# Point mutations in a minibinder against a Rhodobacterales toxin

The target was a toxin from Rhodobacterales, or possibly one domain of it. The binding site spanned a helical face and the edge of an adjoining sheet.

Target sequence: MPEIKFTNAARRDLKSIFTYSTRKWGQQQAKRYADQLFVHVEKIASDAVFSKNIPSTPRDLRQSSVGRHLIIFEQTDGQILIVRVLHEAMDITRHIGQSD

Starting binder, 90 residues: EEEGKVYDGDTAIYEKADLFEDPVYQAEFIRNFVKRILKRLKETKSPEEKERIKRRLRRARRYLERQYEKTKGKNEKAAKILKEAKELLD

Structure prediction before any mutation:
């Protein structure tokens, strides 16, 4: 099973999701959603969920849907890198092209 | 934030755990995380992967020890959950 890593941008995305979820639904629901997101990341790493390529990107980025979000990731030798966690309504190309 | 910097996946877990204001939900979140690591350890056949997982468990033990000491005497329900999670690592 590959190692799981996060970019700084993905880390900030997760913090924003947790803060928003807490404000809207309270900490119990935010905990459940955070658990759901992290479980899904592990399923990506074990190749246990559907994912697909993101066309028109400069590299082999993949996406996988969970809840109201898309996990944007890259798989390399022995590693899954979570690049972004974007709301399903976002324009993927716009938000990926601006990340560092 | 700095370009190209990556973080191991467990750092993201501890960051979220630290955002909880209710220590019961924090304790439950970390216990769930520990259980997932232990499940992975049981399923893994590779010696190199097992050693990486054992390093993750040592970090989790240190985190649980700190949080248990902060929590005992203040919130006994949360402290009980943290103690349960620590005992899973024994």
């Amino acid at each position: 099973m590959p190692e799981i890593k996060f970019t700084n941008a993905a880390r900030r995305d997760l913090k924003s999701i947790f803060t928003y979820s807490t404000r809207k639904w309270g900490q119990q629901q935010a905990k459940r959603y955070a658990d759901q997101l992290f479980v899904h990341v592990e399923k990506i790493a074990s190749d246990a969920v559907f994912s697909k390529n993101i066309p028109s990107t400069p590299r082999d980025l993949r996406q996988s849907s969970v809840g109201r979000h898309l996990i944007i990731f890259e798989q390399t030798d022995g590693q899954i890198l979570i690049v972004r966690v974007l709301h399903e309504a976002m324009d993927i190309t716009r938000h990926i092209g601006q990340s560092d | 934030e700095e370009e190209g910097k990556v973080y191991d996946g467990d750092t993201a877990i501890y960051e979220k755990a630290d955002l909880f204001e209710d220590p019961v939900y924090q304790a439950e979140f970390i216990r769930n995380f520990v259980k997932r690591i232990l499940k992975r350890l049981k399923e893994t056949k590779s010696p190199e992967e097992k050693e990486r997982i054992k390093r993750r468990l040592r970090r989790a033990r240190r985190y649980l020890e700190r949080q248990y000491e902060k929590t005992k005497g203040k919130n006994e329900k949360a402290a009980k959950i943290l103690k349960e999670a620590k005992e899973l690592l024994d």

All structures were predictions, and every effect on binding was computed from them rather than measured. Each mutant was built from the best design so far, initially the starting binder, and compared with it.

## 1. E to A at position 15

E15, in the binder's first helix, formed a salt bridge with target R11. Replacing it with A was computed to be strongly unfavorable. The mutant could not be placed reliably on the target and was discarded. The starting interface may have been too marginal to spare this contact.

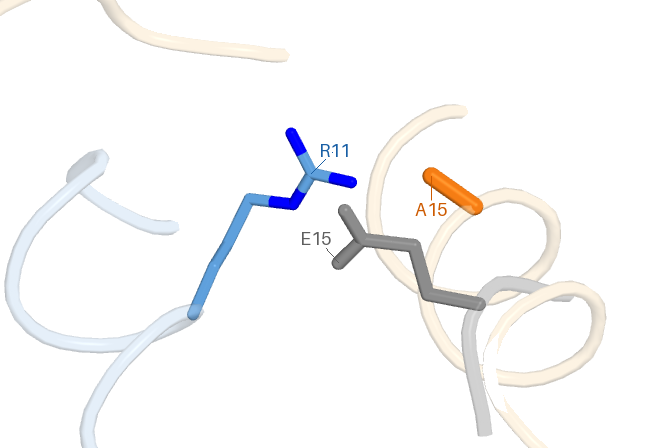
E to A at binder position 15 near target R11, with the old side chain gray, the new one orange and target residues blue. The close-ups each come from a single predicted structure, whose polar contacts are dashed; the description keeps to bonds found in a majority of the models.

## 2. F to Y at position 29

F29, in the binder's second helix, lay against target K31, A34, D35 and F38. The mutation to Y was predicted to diminish binding sharply, and was dropped. No dependable complex emerged. Possibly the added hydroxyl lacked room or a hydrogen-bonding partner in this closely packed spot.

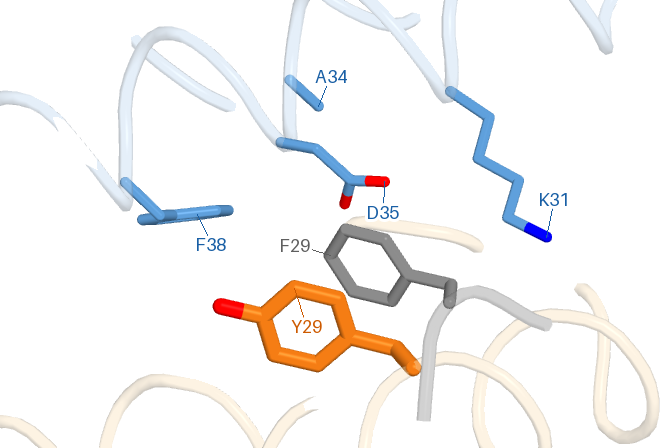
F to Y at binder position 29, with target K31, A34, D35 and F38.

## 3. E to Q at position 15

Binder E15, the partner of target R11, was changed to Q, which is similar in shape but uncharged. This was computed to be highly unfavorable, so E remained. The binding mode was again uncertain, suggesting that length and polarity alone could not replace glutamate in the starting design.

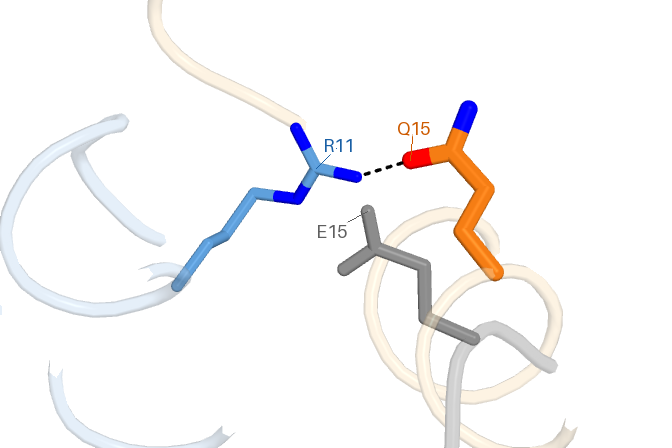
E to Q at binder position 15, with target R11.

## 4. A to V at position 12

A12, in the binder's first helix, rested on target F6 and F38. Valine here was predicted to boost binding, and the mutant became the best design so far. V12 touched the same rings, and its larger nonpolar side chain probably filled the space beside them better. Elsewhere, binder N32 came against target D35 as binder F29 drew away from it, and binder R40 hydrogen-bonded to the backbone of target P2.

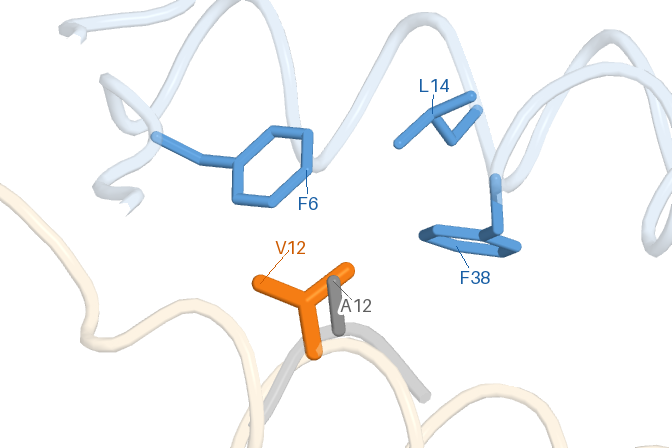
A to V at binder position 12, with target F6, L14 and F38.

## 5. D to A at position 8

D8, in the binder's first strand, only grazed target I4 and K5. Its mutation to A was computed to be very unfavorable and was not kept. The binder adopted a different orientation, with A8 against target E42. Such light original contacts did not explain the loss, though the aspartate may have helped shape the junction between strand and helix.

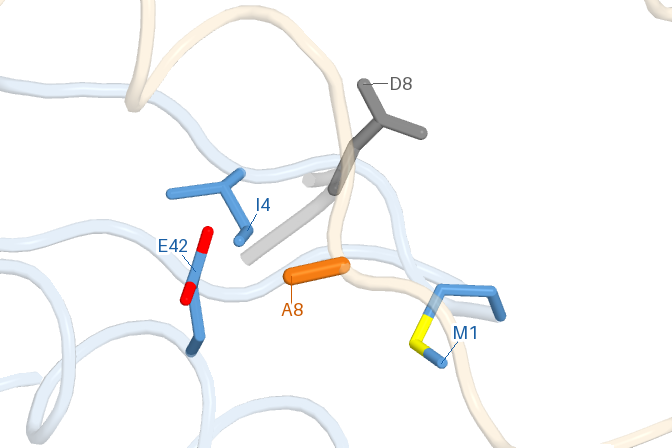
D to A at binder position 8, with the old binder laid onto the new pose and target M1, I4 and E42 drawn.

## 6. K to G at position 5

Binder K5, in the loop before the first strand, shared a backbone hydrogen bond with target N8. Glycine was predicted to diminish binding greatly, and K was retained. The binder docked differently, and G5 had no lasting target contact. Glycine can form the same backbone bond, but its flexibility may have loosened the segment that pairs with the target.

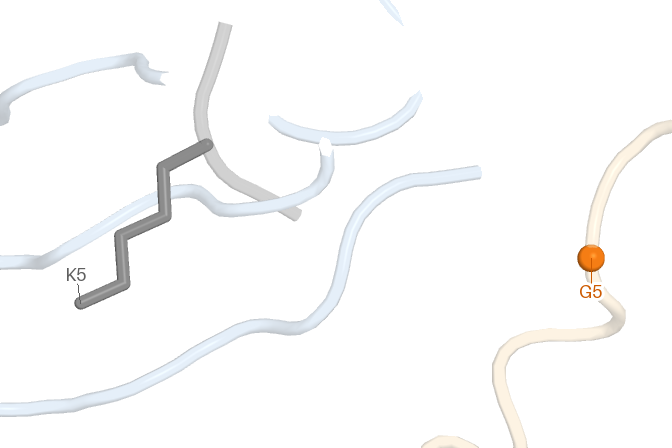
K to G at binder position 5, with the old binder laid onto the new pose and no target residue near enough to draw.

## 7. V to E at position 6

V6, in the binder's first strand, touched target L81. The mutation to E was computed to be favorable and was carried forward with V12. E6 still lay against L81, while binder F29 regained target D35 and binder R36 formed a salt bridge with target E42. Polar links from the binder to target P2 and E3 were lost. Glutamate may suit this sheet edge because its methylene groups can cover the leucine while its charged tip stays in polar surroundings.

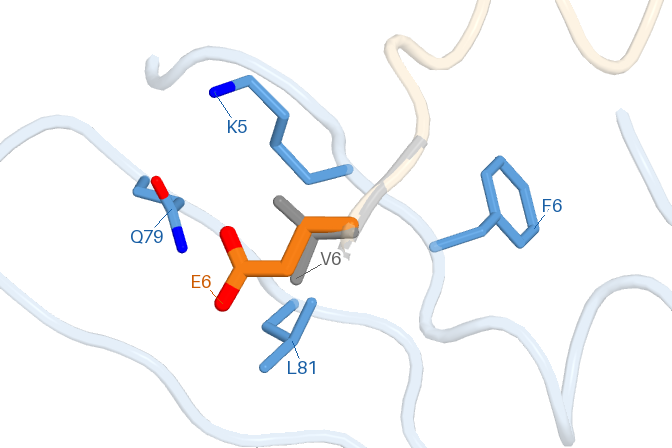
V to E at binder position 6, with target K5, F6, Q79 and L81.

## 8. K to I at position 16

K16, in the binder's first helix, lay against target L14, K15 and F38. With I in its place, binding was predicted to be boosted, and this mutant became the best design so far. I16 kept those neighbors and reached target F18, which binder L19 and F20 no longer touched. Binder E15 also gained a salt bridge with target K15. Isoleucine probably matched this largely hydrophobic patch better, while removing a positive charge from beside a target lysine.

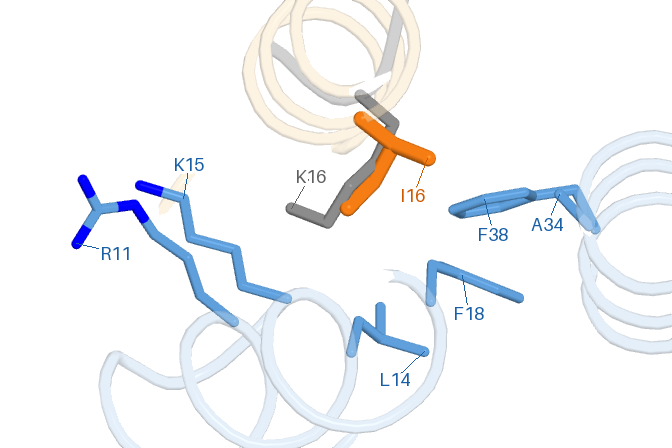
K to I at binder position 16, with target R11, L14, K15, F18, A34 and F38.

## 9. P to L at position 23

P23, at the start of the binder's second helix, made no consistent contact with the target. Leucine was computed to be about neutral and was not adopted. L23 also stayed clear of the target, which probably explains why little changed beyond a reshuffling of other contacts.

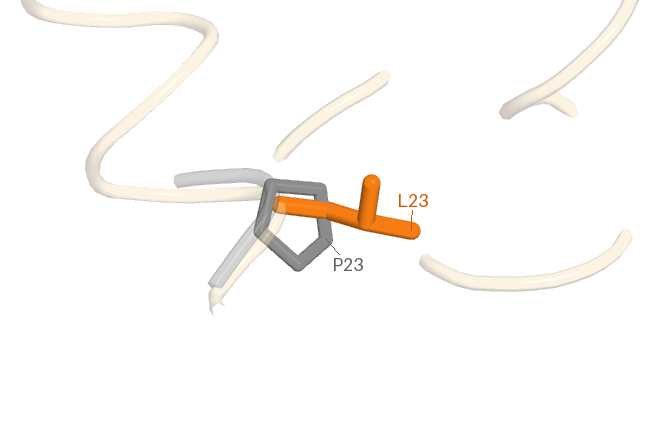
P to L at binder position 23, with no target residue near enough to draw.

## 10. Y to L at position 25

Y25, in the binder's second helix, covered target Q27, Q28 and K31. Predicted binding was essentially unchanged by the mutation to L, so Y stayed. L25 met the same residues, suggesting that nonpolar bulk against these long side chains was sufficient without a ring or hydroxyl.

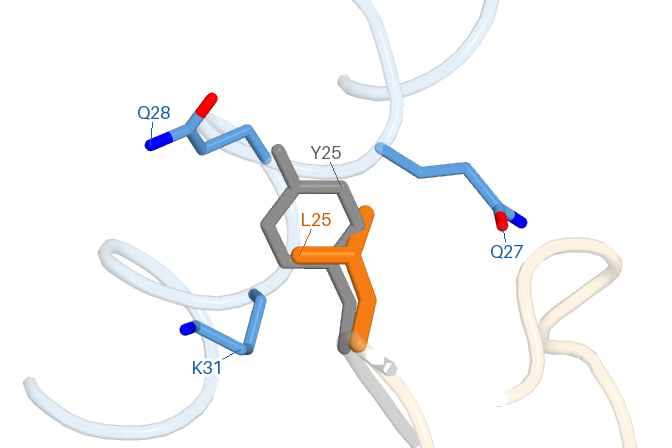
Y to L at binder position 25, with target Q27, Q28 and K31.

## 11. R to W at position 36

R36, in the binder's second helix, lay along target V39 and E42 and formed a salt bridge with the latter. Tryptophan was computed to be unfavorable and was rejected. W36 touched both residues but could not pair with the charge. Binder R56 took up a salt bridge with E42, apparently without making up the loss.

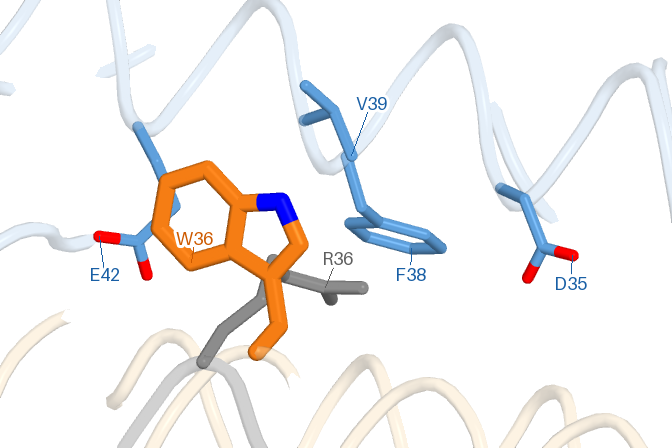
R to W at binder position 36, with target D35, F38, V39 and E42.

## 12. E to D at position 15

Binder E15 now lay against target R11 and K15 and formed salt bridges with both. Shortening it to D was computed to make little difference, and E was kept. D15 held only the bridge to R11, so the link to target K15 seemed dispensable.

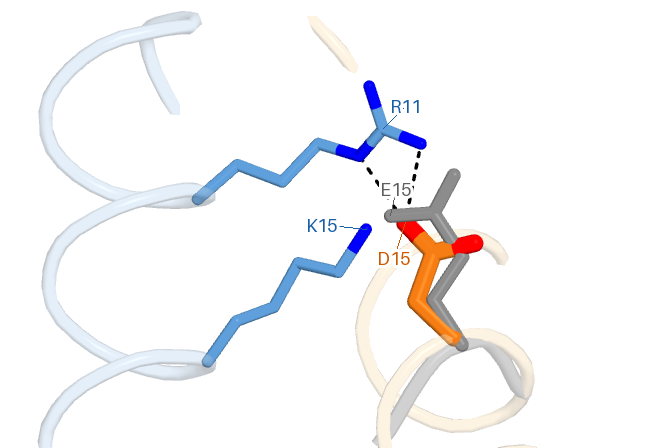
E to D at binder position 15, with target R11 and K15.

## 13. E to A at position 49

E49, in the binder's third helix, hydrogen-bonded to the backbone of target M1. The mutation to A was predicted to leave binding much as it was, and was not taken forward. A49 lost the contact. A bond to a presumably mobile chain end may have been worth little.

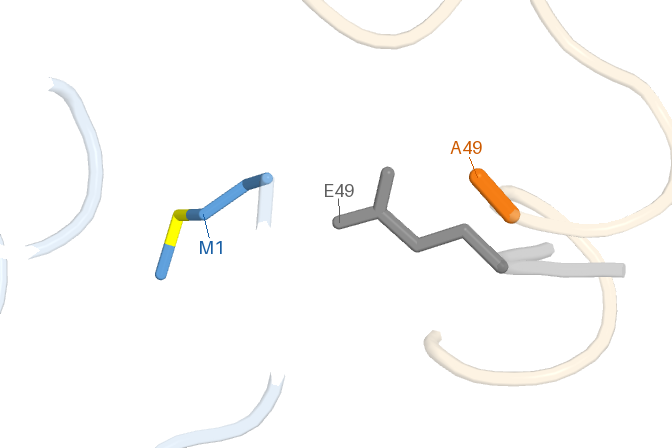
E to A at binder position 49, with target M1.

## 14. D to Y at position 22

D22, in the loop between the binder's first and second helices, hydrogen-bonded to target Q27 through its backbone. Tyrosine was computed to be roughly neutral, so D remained. Y22 preserved the bond and also leaned on Q27. Any benefit may have been offset as binder Y25 and E28 lost their packing against target K31.

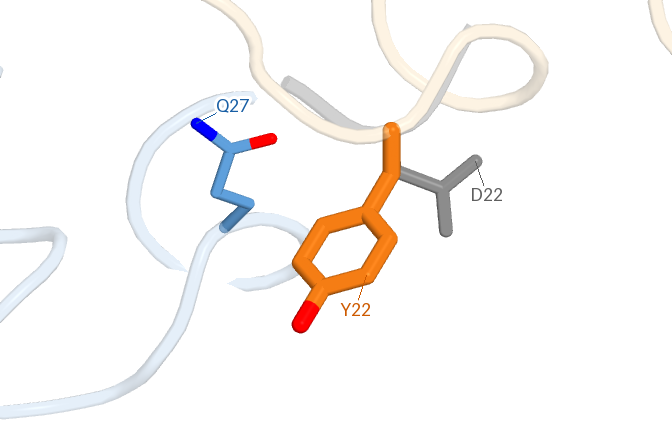
D to Y at binder position 22, with target Q27.

## 15. R to A at position 40

R40, in the binder's second helix, touched target M1. Trimming it to A had no clear predicted effect on binding, and the best design so far stood. A40 no longer reached the target, again suggesting that contact with the target's N-terminus contributed little.

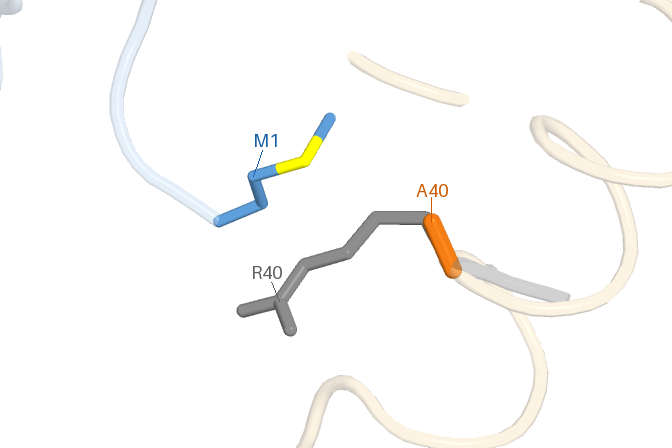
R to A at binder position 40, with target M1.

## 16. F to R at position 20

F20, in the loop after the binder's first helix, sat against target A30 and K31. Arginine was predicted to diminish binding severely and was discarded. R20 touched target F18 and K31 but not A30, and the salt bridge between binder E28 and target K31 disappeared. A positive charge was probably ill suited to a nonpolar patch bordered by lysine.

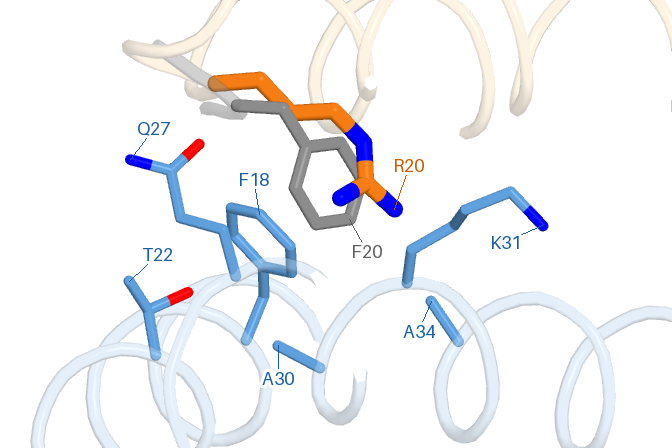
F to R at binder position 20, with target F18, T22, Q27, A30, K31 and A34.

## 17. E to K at position 15

Binder E15, paired with target R11 and K15, had its charge reversed by mutation to K. The computed effect was close to neutral, and E was retained. The new lysine lay against R11, and the salt bridges were gone. They were therefore apparently not essential here, although A and Q had fared badly in the starting design. The intervening mutations may have made the interface more tolerant, but A and Q were not retested.

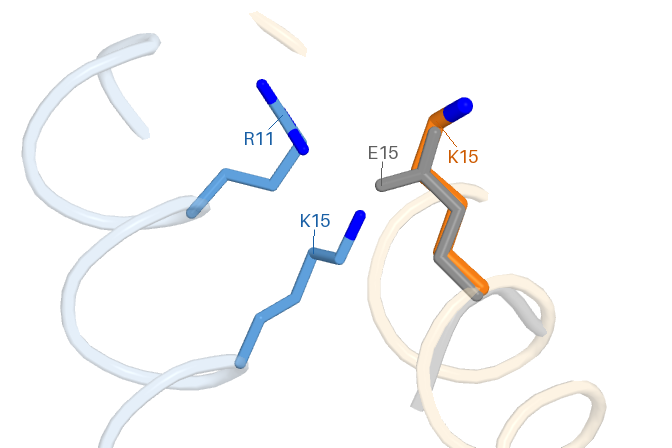
E to K at binder position 15, with target R11 and K15.

## The resulting design

The best design overall combined V to E at position 6, A to V at position 12 and K to I at position 16. It was computed to be far more favorable than the starting binder, and its interface was predicted with confidence.

Final binder: EEEGKEYDGDTVIYEIADLFEDPVYQAEFIRNFVKRILKRLKETKSPEEKERIKRRLRRARRYLERQYEKTKGKNEKAAKILKEAKELLD

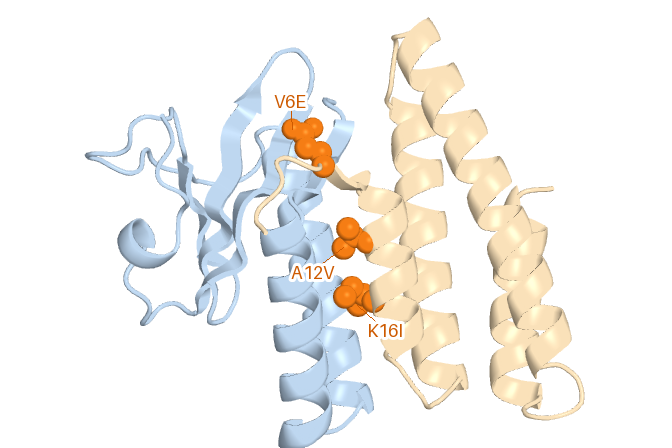
The whole final complex, with the target pale blue, the binder pale orange and the side chains that differ from the start as orange spheres.

## What the predictions favor

The predictions favored a hydrophobic center, with binder V12, I13, I16 and F29 gathered around target F38 and reaching target F6, L14, F18 and A34. Branched nonpolar side chains suited binder positions 12 and 16, and phenylalanine suited 20 and 29. Alongside, binder Y7 and G9 paired through their backbones with target F6 and I4.

At the rim, the predictions favored glutamate at binder position 6, which lay on target L81 and hydrogen-bonded to target Q79 in the final complex, and arginine at 36, opposite target E42. Glutamate was the safest choice at binder position 15, although D and K were tolerated in the improved design. Binder positions 22, 23, 25, 40 and 49 each accepted the substitution tried, without gain.

The predictions argued against a hydroxyl on the ring at binder position 29, arginine at 20, tryptophan at 36 and, at least in the starting design, A or Q at 15. They also disfavored glycine at binder position 5 and alanine at 8, both of which altered how the binder docked.